# Substitutions in a minibinder against a cobalamin-binding protein

The surface under study is a patch of helices and loops on the cobalamin-binding protein from Sedimentisphaera. It is rich in aromatic and aliphatic side chains, with acidic and polar groups among them. The binder is a 63-residue minibinder. Nothing here is measured: the structures are computed, and so are the binding changes, which reflect how favourably a structure prediction model rates each variant's interface.

Target: MRSKINVGSKINGELTEYVDHLVQGHTSYCQNTVSELLSKGWGVLDIFENLFYPSMVVVGERWEKNELSVAQEHIATCITETLITGLYPKIIQEKRAFSGLKAIIACIENEHHQLGTKMISYLLELWGIQAIHLGADVPRTDLMILTKTEKPDFIMFSITIYSNMPIFIETAKQLYSISPESEIIAGGQAFYNMQSRLNLPRNAKIFKTLTNLKNYIDLRLEK

Starting binder: MFTDEEISEAKREYRELYREWKKYIKKYGLGDLTEEEYEESFRNDLRNNPDYYSHLRGLFRYF

Predicted starting complex, target first:
Amino acid sequence: MRSKINVGSKINGELTEYVDHLVQGHTSYCQNTVSELLSKGWGVLDIFENLFYPSMVVVGERWEKNELSVAQEHIATCITETLITGLYPKIIQEKRAFSGLKAIIACIENEHHQLGTKMISYLLELWGIQAIHLGADVPRTDLMILTKTEKPDFIMFSITIYSNMPIFIETAKQLYSISPESEIIAGGQAFYNMQSRLNLPRNAKIFKTLTNLKNYIDLRLEK
Amino acid sequence: MFTDEEISEAKREYRELYREWKKYIKKYGLGDLTEEEYEESFRNDLRNNPDYYSHLRGLFRYF
């Protein structure tokens, strides 16, 4: 309820104003918004799920409606990445003790949207999990080699493009065959309309929100 | 603004992408999306890859 409703009708005006500044390159305004929310008690997860993610959804919607240019979308993306990075000192200050667990985080082949994976990697560090972030468009063979070397507890993906689902499913099957003990975790905008079970290996789980991911990780760490 | 010829070509591209997608439904367990549900998922792709899909911006106004 809270994550979906934080951008309700009254909050939509604040999100709309934020996006207006975001696409205009007003970095200081956007930073001040983040700082204000932090001073009001928002955590990093709240900022990611209730400001950064919804703002980028709005940017995409406005682009489709011909209300902003591709250049403005790039401006918004670049500022948002800068603001994510600017939260890293807070992550270091507040992070839990190392849990002993390790995660690889990557964008699959043909997936170039790093904001989701960057946010996940920062949250994993906050939660005491070693995060190995590979970035965008990771070749499948390199992912398999690293998985065998690192033997991670988790392999995590943020899938933004729905048409990349076949690549994700094939990658998950290959990961299961070489490292069945690793949990495969995925989320992102591509799962928006998932109405049936994907043909995924049994070590794969899909989370539609960062809050649900956190709840799962908390349970996993209690074991 | 799209010309009539540009609209026709963009619609043809969309329909071909939809036909290719249907081949993957059973293979990957992608769900039996209605045409409307596929359209919404495709619009998500447009919105999140504007560099690649700029030639299809606004297409669904004509459907």
């Amino acid at each position: 309820m809270r994550s979906k409703i934080n951008v309700g009708s009254k909050i939509n005006g604040e999100l709309t104003e934020y996006v207006d500044h975001l696409v205009q390159g007003h970095t200081s305004y956007c930073q001040n918004t983040v700082s204000e929310l932090l001073s009001k008690g928002w955590g990093v997860l709240d900022i990611f799920e209730n400001l950064f993610y919804p703002s980028m959804v709005v940017v995409g919607e406005r682009w489709e409606k011909n209300e902003l240019s591709v250049a403005q979308e790039h401006i918004a993306t670049c500022i948002t990445e800068t603001l994510i990075t600017g939260l890293y000192p807070k992550i270091i200050q507040e992070k839990r003790a190392f849990s002993g667990l390790k995660a690889i985080i990557a964008c699959i082949e043909n997936e170039h949207h790093q904001l989701g994976t960057k946010m996940i990697s920062y949250l994993l560090e906050l939660w005491g999990i070693q995060a190995i972030h590979l970035g965008a468009d990771v070749p499948r063979t390199d992912l398999m080699i690293l998985t065998k070397t690192e033997k991670p507890d988790f392999i995590m993906f943020s899938i933004t493009i729905y048409s990349n689902m076949p690549i994700f499913i094939e990658t998950a099957k290959q990961l299961y065959s070489i490292s069945p003990e690793s949990e495969i975790i995925a989320g992102g905008q591509a799962f928006y309309n998932m109405q049936s079970r994907l043909n995924l290996p049994r070590n794969a789980k899909i989370f539609k929100t960062l809050t649900n991911l956190k709840n799962y990780i908390d349970l996993r760490l209690e074991k | 603004m799209f010309t009539d010829e540009e609209i026709s070509e963009a619609k043809r591209e969309y329909r071909e992408l939809y036909r290719e997608w249907k081949k993957y439904i059973k293979k990957y367990g992608l769900g039996d999306l209605t045409e409307e549900e596929y359209e919404e998922s495709f619009r998500n792709d447009l919105r999140n890859n504007p560099d690649y899909y700029s030639h299809l911006r606004g297409l669904f106004r004509y459907f």

On the target, W63, E64 and E73 lie on helices, as do Y162, P166 and I169, while N66, L68, T160, Y192 and N193 lie in loops. The binder meets them with helix 1 (around W21 to Y28), helix 2 (around E37 to N48) and the loops that follow each. Each candidate below is compared with the baseline, the best design so far.

## L33->F and D45->E

L33, in the loop after helix 1, makes only marginal contact with target Y162 and N193. D45, on helix 2, packs against I161 and Y162, and its side chain hydrogen-bonds to the backbone of Y162 and S163 and to the S163 side chain.

Here's the takeaway for L33->F with D45->E: predicted binding deteriorates greatly, and the baseline stands. The model finds no placement it trusts, so no new contacts can be read. Glutamate keeps the charge but is longer, which may not suit so closely bonded a site; the pair leaves the cause open.

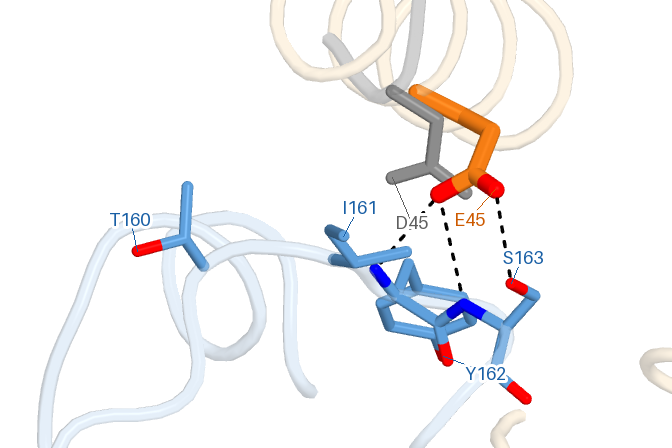
Close-up of D45->E near target residues T160, I161, Y162 and S163, with the old side chain in gray, the new one in orange and the target in blue. These views use one predicted model apiece and draw its polar contacts as dashes; the text goes by what most predictions agree on, which may be fewer bonds.

## Y38->F and F60->Y

Y38, on helix 2, packs on target Y162. F60, in the C-terminal loop, only grazes E64. Each substitution moves a single hydroxyl, off one ring and onto the other.

Introduced into the binder, Y38->F and F60->Y give a predicted affinity that is conserved, so neither is carried forward. F38 has no lasting contact, while Y60 packs on E64 and K65. Elsewhere, I25 and L30 gain packing on P166, but W21 loses its hydrogen bond to Y162. These gains and losses plausibly offset one another.

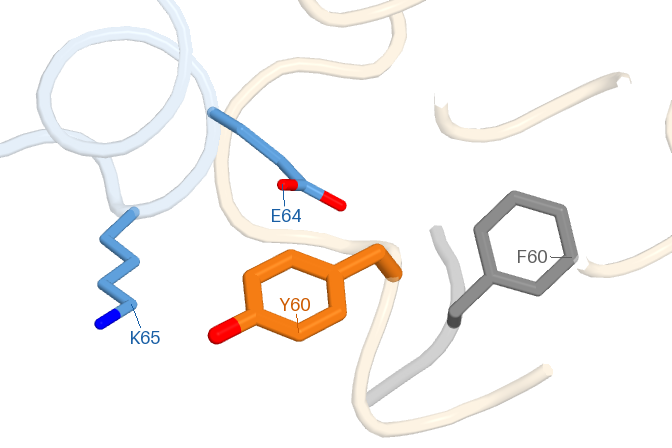
Close-up of F60->Y, with target residues E64 and K65.

## Y28->I, D45->L and N48->Y

Y28, on helix 1, packs on target P166, I169 and E170, with hydrogen bonds to E170 and, backbone to backbone, N199. D45 holds the Y162 and S163 contacts described above. N48, on helix 2, packs on T160, bonds to Q189 through its side chain and to H113 through its backbone.

The interface with the target after Y28->I, D45->L and N48->Y is plausibly far less stable, by prediction, and the baseline is kept. The modelled complex is too uncertain to supply contacts. Leucine cannot replace the hydrogen bonds of the aspartate side chain, which may contribute, though three changes arrive together.

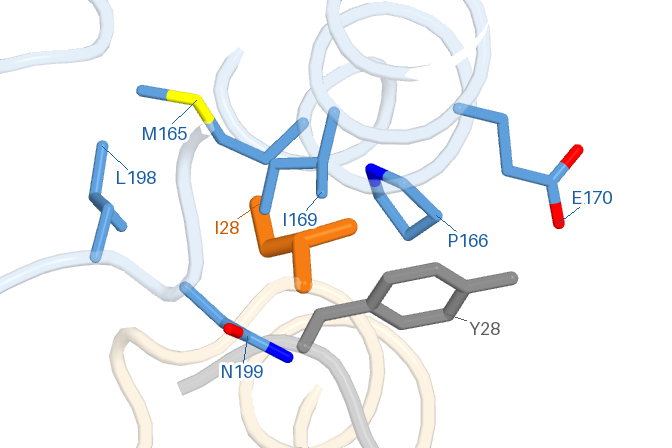
Close-up of Y28->I, laid onto the earlier design's pose, with target residues M165, P166, I169, E170, L198 and N199.

## L33->F, N44->F and R47->N

L33 has its slight contact with Y162 and N193. N44, on helix 2, hydrogen-bonds through its side chain to the backbone of target T160 and packs on Q189. One turn or so along, R47 packs on G60, E61 and E64 and forms a salt bridge with E64.

If we introduce L33->F, N44->F and R47->N, what we will see, according to the model, is much looser binding; the baseline does not change. No reliable arrangement emerges. Asparagine is neutral and cannot keep the salt bridge to E64, a likely but unisolated part of the loss.

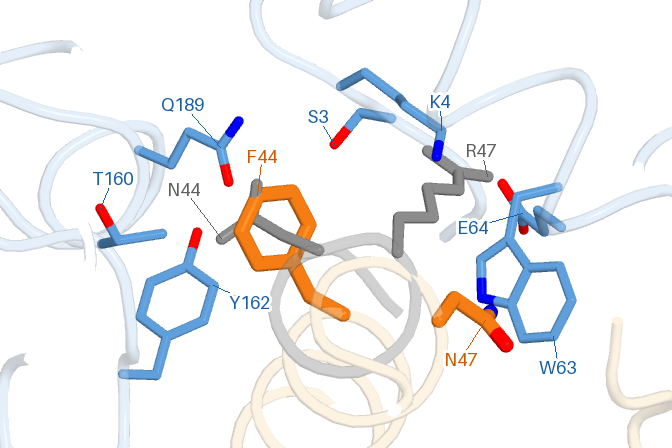
Close-up of R47->N and N44->F, with target residues S3, K4, W63, E64, T160, Y162 and Q189.

## Y28->K, D45->N and L46->M

Y28 and D45 have the contacts already given, to the P166 region and to Y162 and S163. L46, on helix 2, packs on target W63.

The takeaway for Y28->K, D45->N and L46->M is that binding is predicted to deteriorate severely, and none is adopted. The candidate's position on the target is unresolved. Asparagine nearly matches aspartate in size but lacks its charge, so the charge at 45 may matter; the other two substitutions could equally be at fault.

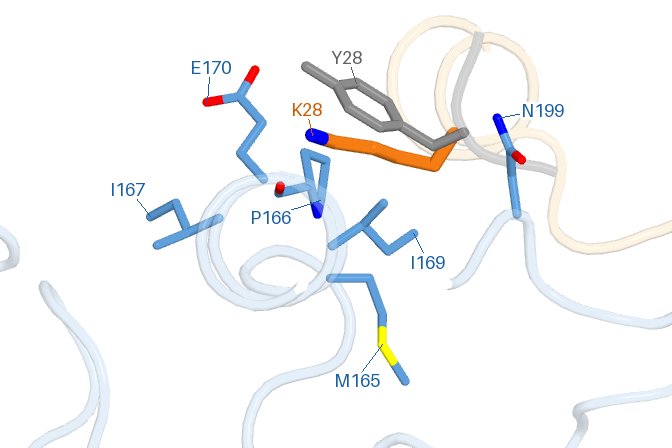
Close-up of Y28->K, laid onto the earlier design's pose, with target residues M165, P166, I167, I169, E170 and N199.

## E37->S, R47->P and P50->F

E37, near the start of helix 2, hydrogen-bonds to target N193 through its backbone. R47 carries the salt bridge to E64. P50, in the loop after the helix, packs on W63 and E73.

Introduced into the binder, E37->S, R47->P and P50->F give an affinity that is, by prediction, badly compromised, and the baseline remains. The model settles on no dependable pose. Proline within a helix tends to disrupt it, and here it also removes the arginine's charge, a probable contributor among the three.

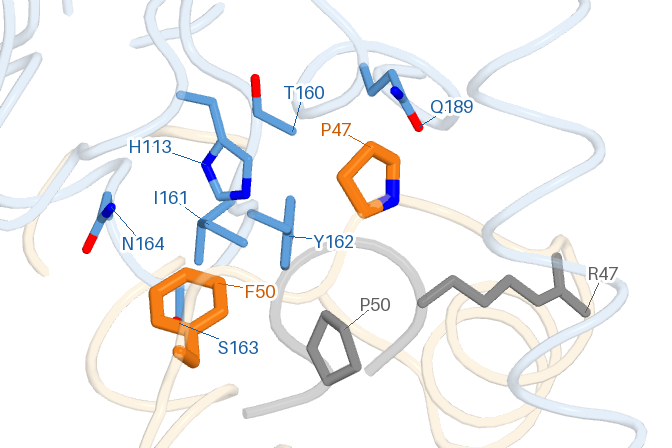
Close-up of R47->P and P50->F, laid onto the earlier design's pose, with target residues H113, T160, I161, Y162, S163, N164 and Q189.

## K27->R and E37->K

Both binder residues reach the target through their backbones: K27, on helix 1, to N199, and E37, on helix 2, to N193. K27->R keeps a positive charge, whereas E37->K reverses a negative one.

The interface after K27->R and E37->K is expected to be far less stable, so the baseline holds. Its geometry cannot be read with confidence. The earlier contacts do not explain so large a loss, since they involve no side chain.

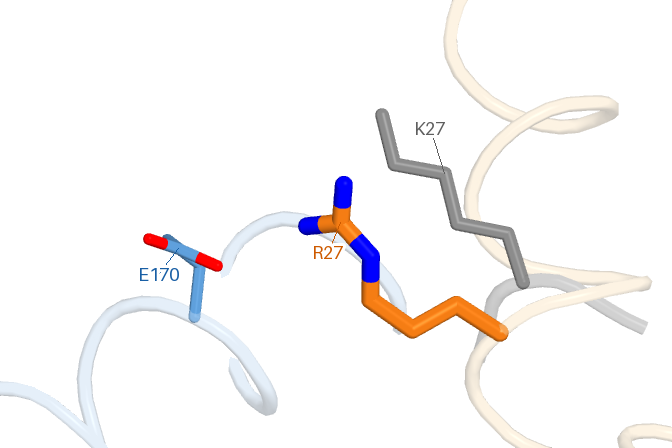
Close-up of K27->R, with target residue E170.

## K27->R and D45->P

K27->R is paired here with D45->P. The first residue bonds to target N199 through its backbone; the second supplies the side-chain hydrogen bonds to Y162 and S163.

If we introduce K27->R and D45->P, what we will see is much looser predicted binding, and the baseline stays in place. Again the complex is not confidently placed. Proline has no side-chain hydrogen-bonding group and strains a helix, so it is a plausible cause, though K27->R is not cleared.

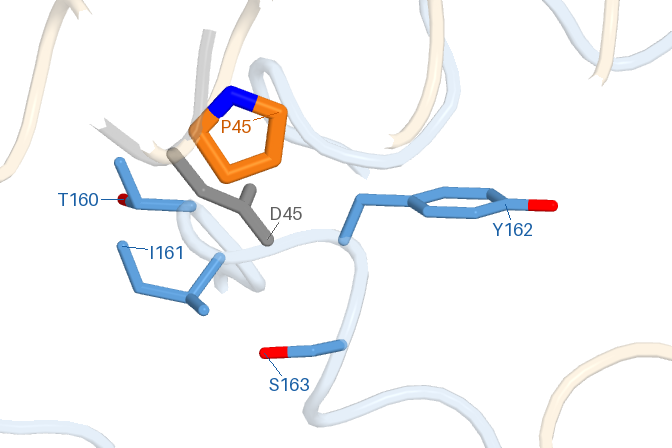
Close-up of D45->P, laid onto the earlier design's pose, with target residues T160, I161, Y162 and S163.

## I25->L and R57->Q

I25, on helix 1, has no lasting target contact. R57, in the C-terminal loop, packs on target W63, E64 and N66 and hydrogen-bonds to N66.

Here's the takeaway for I25->L with R57->Q: binding is predicted to improve, and both become part of the baseline. L25 packs on Y162 and P166. The Q57 side chain hydrogen-bonds to the backbone of W63 and L68 and to the side chains of W63 and N66. L30 gains I169, while the hydrogen bonds from W21 to Y162 and from Y28 to E170 disappear. Glutamine's polar, uncharged amide plausibly suits this cluster of hydrogen-bonding groups, but the two effects are not separated.

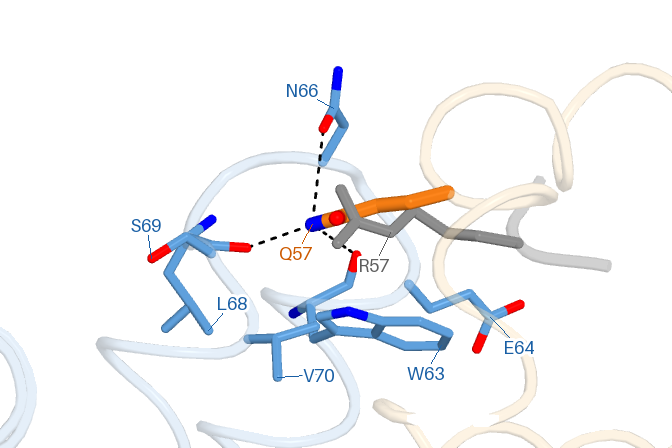
Close-up of R57->Q, with target residues W63, E64, N66, L68, S69 and V70.

## P50->F and Q57->A

P50 packs on target W63 and E73. Q57 makes the hydrogen bonds to W63, N66 and L68 just described.

Introduced into the binder, P50->F and Q57->A give a predicted affinity that is heavily compromised, leaving the baseline as it was. No contacts can be assigned with confidence. Alanine's side chain cannot hydrogen-bond, which may account for some of the loss; the larger ring at 50 may account for some too.

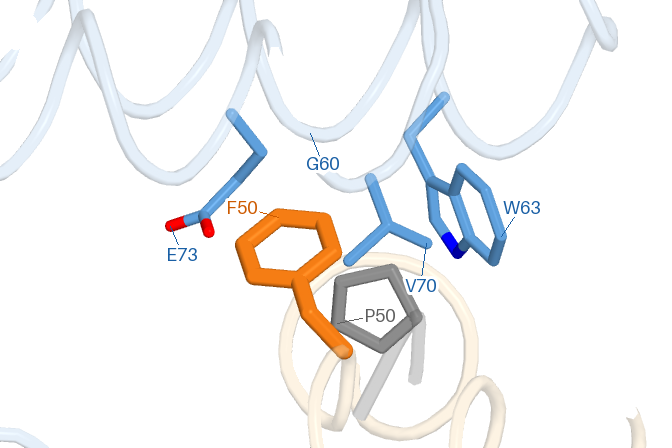
Close-up of P50->F, with target residues G60, W63, V70 and E73.

## L25->H and L46->K

L25 packs on target Y162 and P166. L46 is now only at the fringe of W63. Both substitutions replace an aliphatic side chain with a more polar one.

The interface after L25->H and L46->K is, in the model's estimate, far less stable, and the baseline persists. The pose is too doubtful to interpret. Losing hydrophobic character beside aromatic and proline surfaces is a reasonable explanation, without showing which position matters more.

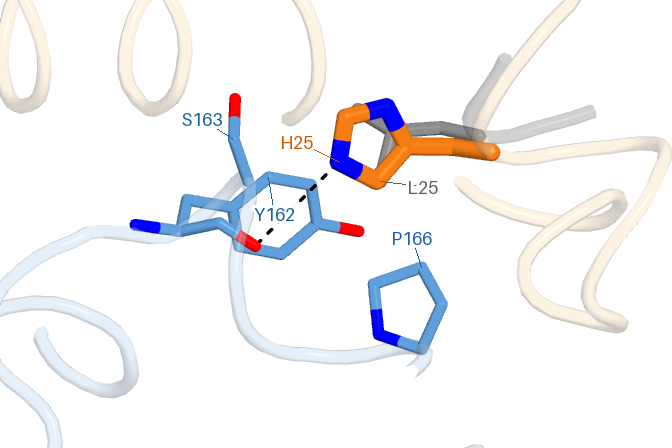
Close-up of L25->H, with target residues Y162, S163 and P166.

## E37->N and R43->H

E37 packs on target N193. R43, on helix 2, forms a salt bridge with E64.

If we introduce E37->N and R43->H, what we will see is looser binding, by prediction, and the baseline is retained. N37 has only faint contacts, spread from Y162 to S196, and H43 has a hydrogen bond to E64 in place of the salt bridge. Histidine is less reliably charged than arginine, so a weaker pairing with E64 may be part of the cost.

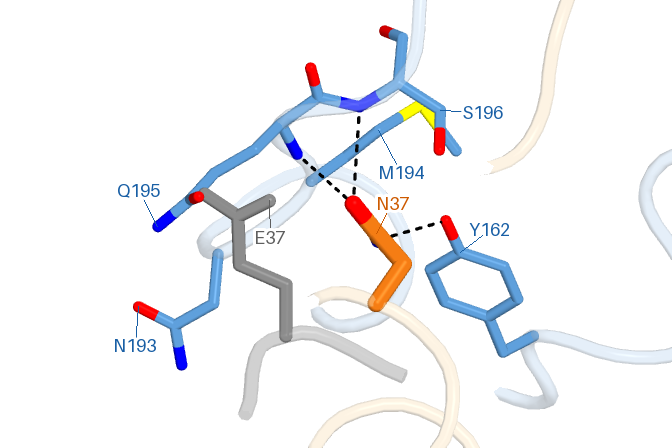
Close-up of E37->N, with target residues Y162, N193, M194, Q195 and S196.

## D32->Q and L33->S

Both residues sit in the loop between the helices. D32 lies at the margin of target R197, and L33 packs on Y162.

The takeaway for D32->Q and L33->S is a large predicted deterioration in binding, and the baseline is unaltered. The variant has no trustworthy placement. Serine is small and polar, a poor substitute for leucine against an aromatic ring, though D32->Q may also contribute.

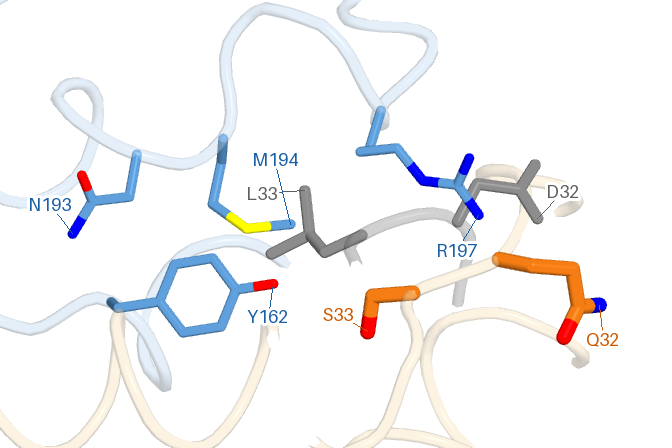
Close-up of L33->S and D32->Q, with target residues Y162, N193, M194 and R197.

## Y28->H and P50->T

In the current baseline Y28 packs on target P166 alone, and P50 packs on W63 and E73.

Introduced into the binder, Y28->H and P50->T give an affinity that is predicted to be improved, and both join the baseline. H28 still packs on P166, and T50 keeps W63 but gives up E73. The contacts do not explain the gain, since none is added.

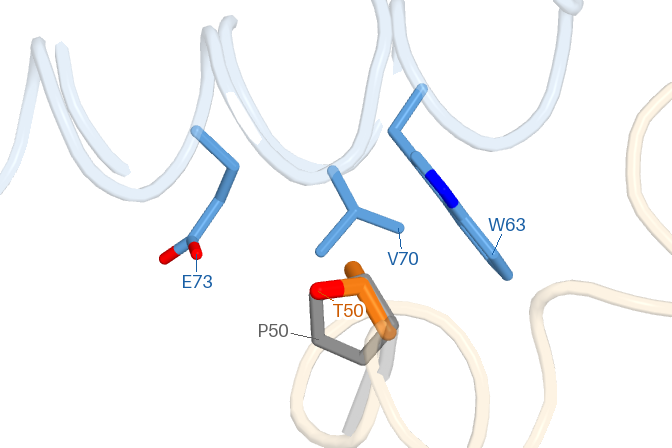
Close-up of P50->T, with target residues W63, V70 and E73.

## T50->R, D51->H and Q57->K

T50 packs on target W63, D51 hydrogen-bonds to H74, and Q57 bonds to W63, N66 and L68. All three lie in the loop region after helix 2.

The interface after T50->R, D51->H and Q57->K is plausibly less stable, by prediction, and the baseline is kept. R50 gains a salt bridge with E73, but H51 has no lasting contact, and K57 keeps its bonds to N66 and the L68 backbone while losing those to W63. The added charge pairing apparently does not repay the lost hydrogen bonds.

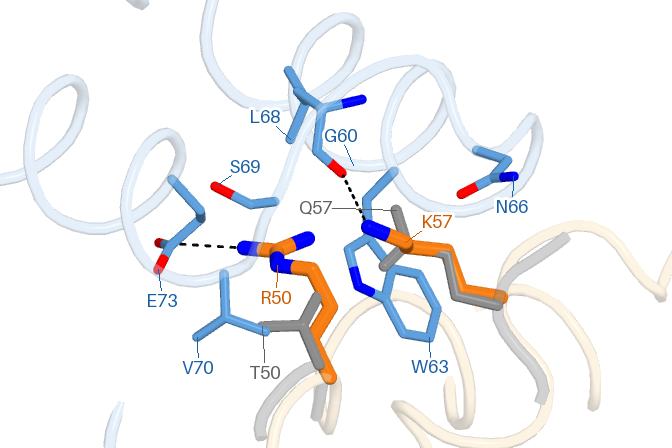
Close-up of Q57->K and T50->R, with target residues G60, W63, N66, L68, S69, V70 and E73.

## R43->W and D45->Y

R43 holds its salt bridge with target E64, and D45 its hydrogen bonds at Y162 and S163. Each substitution puts a bulky aromatic ring where a charge was.

If we introduce R43->W and D45->Y, what we will see is much looser binding, as the model has it; the baseline stands. No pose is credible enough to analyse. Neither ring can replace the lost charge, which probably matters, but the two sites cannot be told apart.

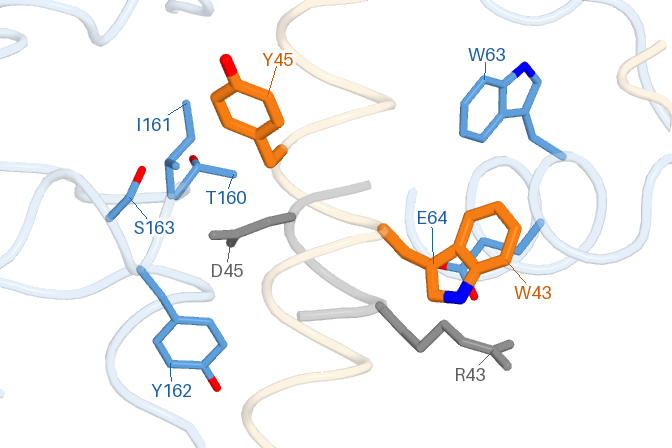
Close-up of D45->Y and R43->W, with target residues W63, E64, T160, I161, Y162 and S163.

## E40->D, N44->R and L46->I

All three lie on helix 2. E40 hydrogen-bonds to target N193, N44 bonds through its side chain to the T160 backbone, and L46 is at the fringe of W63.

Here's the takeaway for E40->D, N44->R and L46->I: predicted binding improves, and all three enter the baseline. D40 keeps the bond to N193, R44 exchanges the T160 bond for packing on Y192, and I46 packs on W63. Fuller contact with two aromatic residues may explain the gain, which cannot be divided among the three.

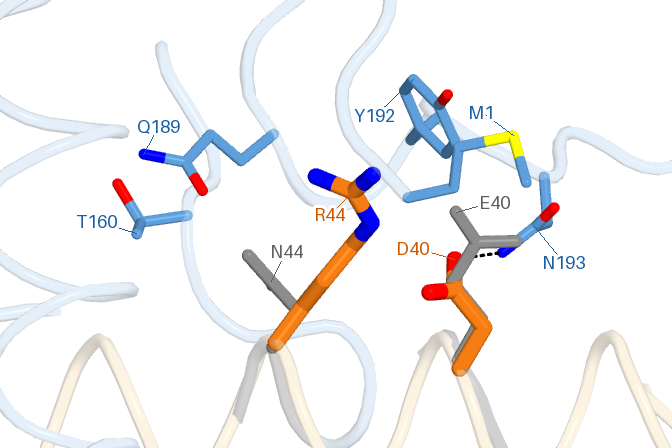
Close-up of N44->R and E40->D, with target residues M1, T160, Q189, Y192 and N193.

## S41->T and T50->R

S41, on helix 2, packs on target Y162 and hydrogen-bonds to N193. T50 packs on W63.

Introduced into the binder, S41->T and T50->R give a predicted affinity that is compromised, so neither is kept. T41 retains both contacts, and R50 forms the salt bridge with E73. Elsewhere, W21 loses S163, L25 loses P166, and D45 loses its bond to the S163 side chain. These distant losses may outweigh the new charge pair, though their origin is unclear.

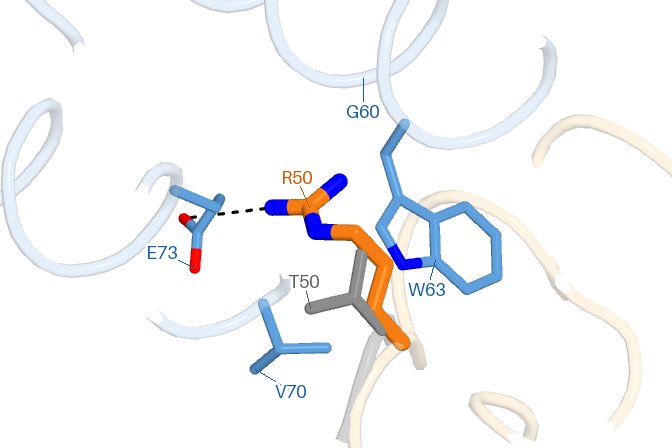
Close-up of T50->R, with target residues G60, W63, V70 and E73.

## The resulting design

The best design carries I25->L, Y28->H, E40->D, N44->R, L46->I, P50->T and R57->Q. Its predicted binding is far better than that of the starting binder, and its modelled interface is confident.

Final binder: MFTDEEISEAKREYRELYREWKKYLKKHGLGDLTEEEYEDSFRRDIRNNTDYYSHLQGLFRYF

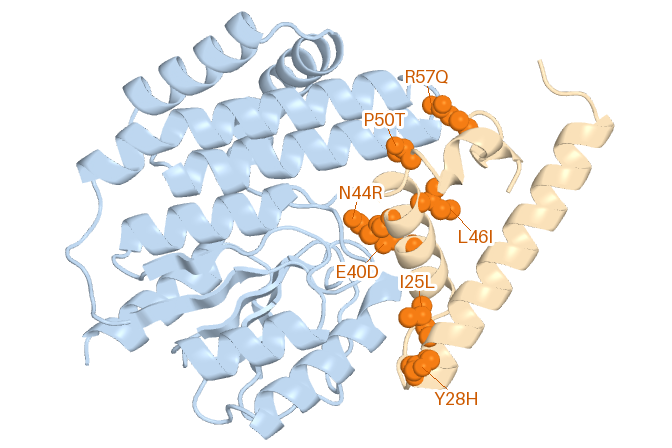
The whole final complex, with the target in pale blue, the binder in pale orange and the side chains that differ from the start as orange spheres.

## What this target wants from a binder

The predictions favor an aspartate at 45, facing target Y162 and S163: glutamate, asparagine, leucine, proline and tyrosine all accompany large losses, though never alone. They also favor arginines at 43 and 47 beside E64, since every replacement tried there comes with weaker predicted binding.

Against Y162 and P166, leucine is favored at 25 and 33; histidine at 25, and phenylalanine or serine at 33, appear only in weakened candidates. Position 28 accepts histidine against P166, whereas isoleucine and lysine there belong to failed combinations.

Around W63, the favored set is isoleucine at 46, threonine at 50 and glutamine at 57. Phenylalanine at 50 is best avoided, and so is arginine, whose salt bridge with E73 never coincides with a gain. Arginine at 44, beside Y192, belongs to an improved set. K27 and E37 are safer left alone, for reasons the contacts do not show. Because every candidate combines substitutions, these preferences remain provisional until each is tested singly.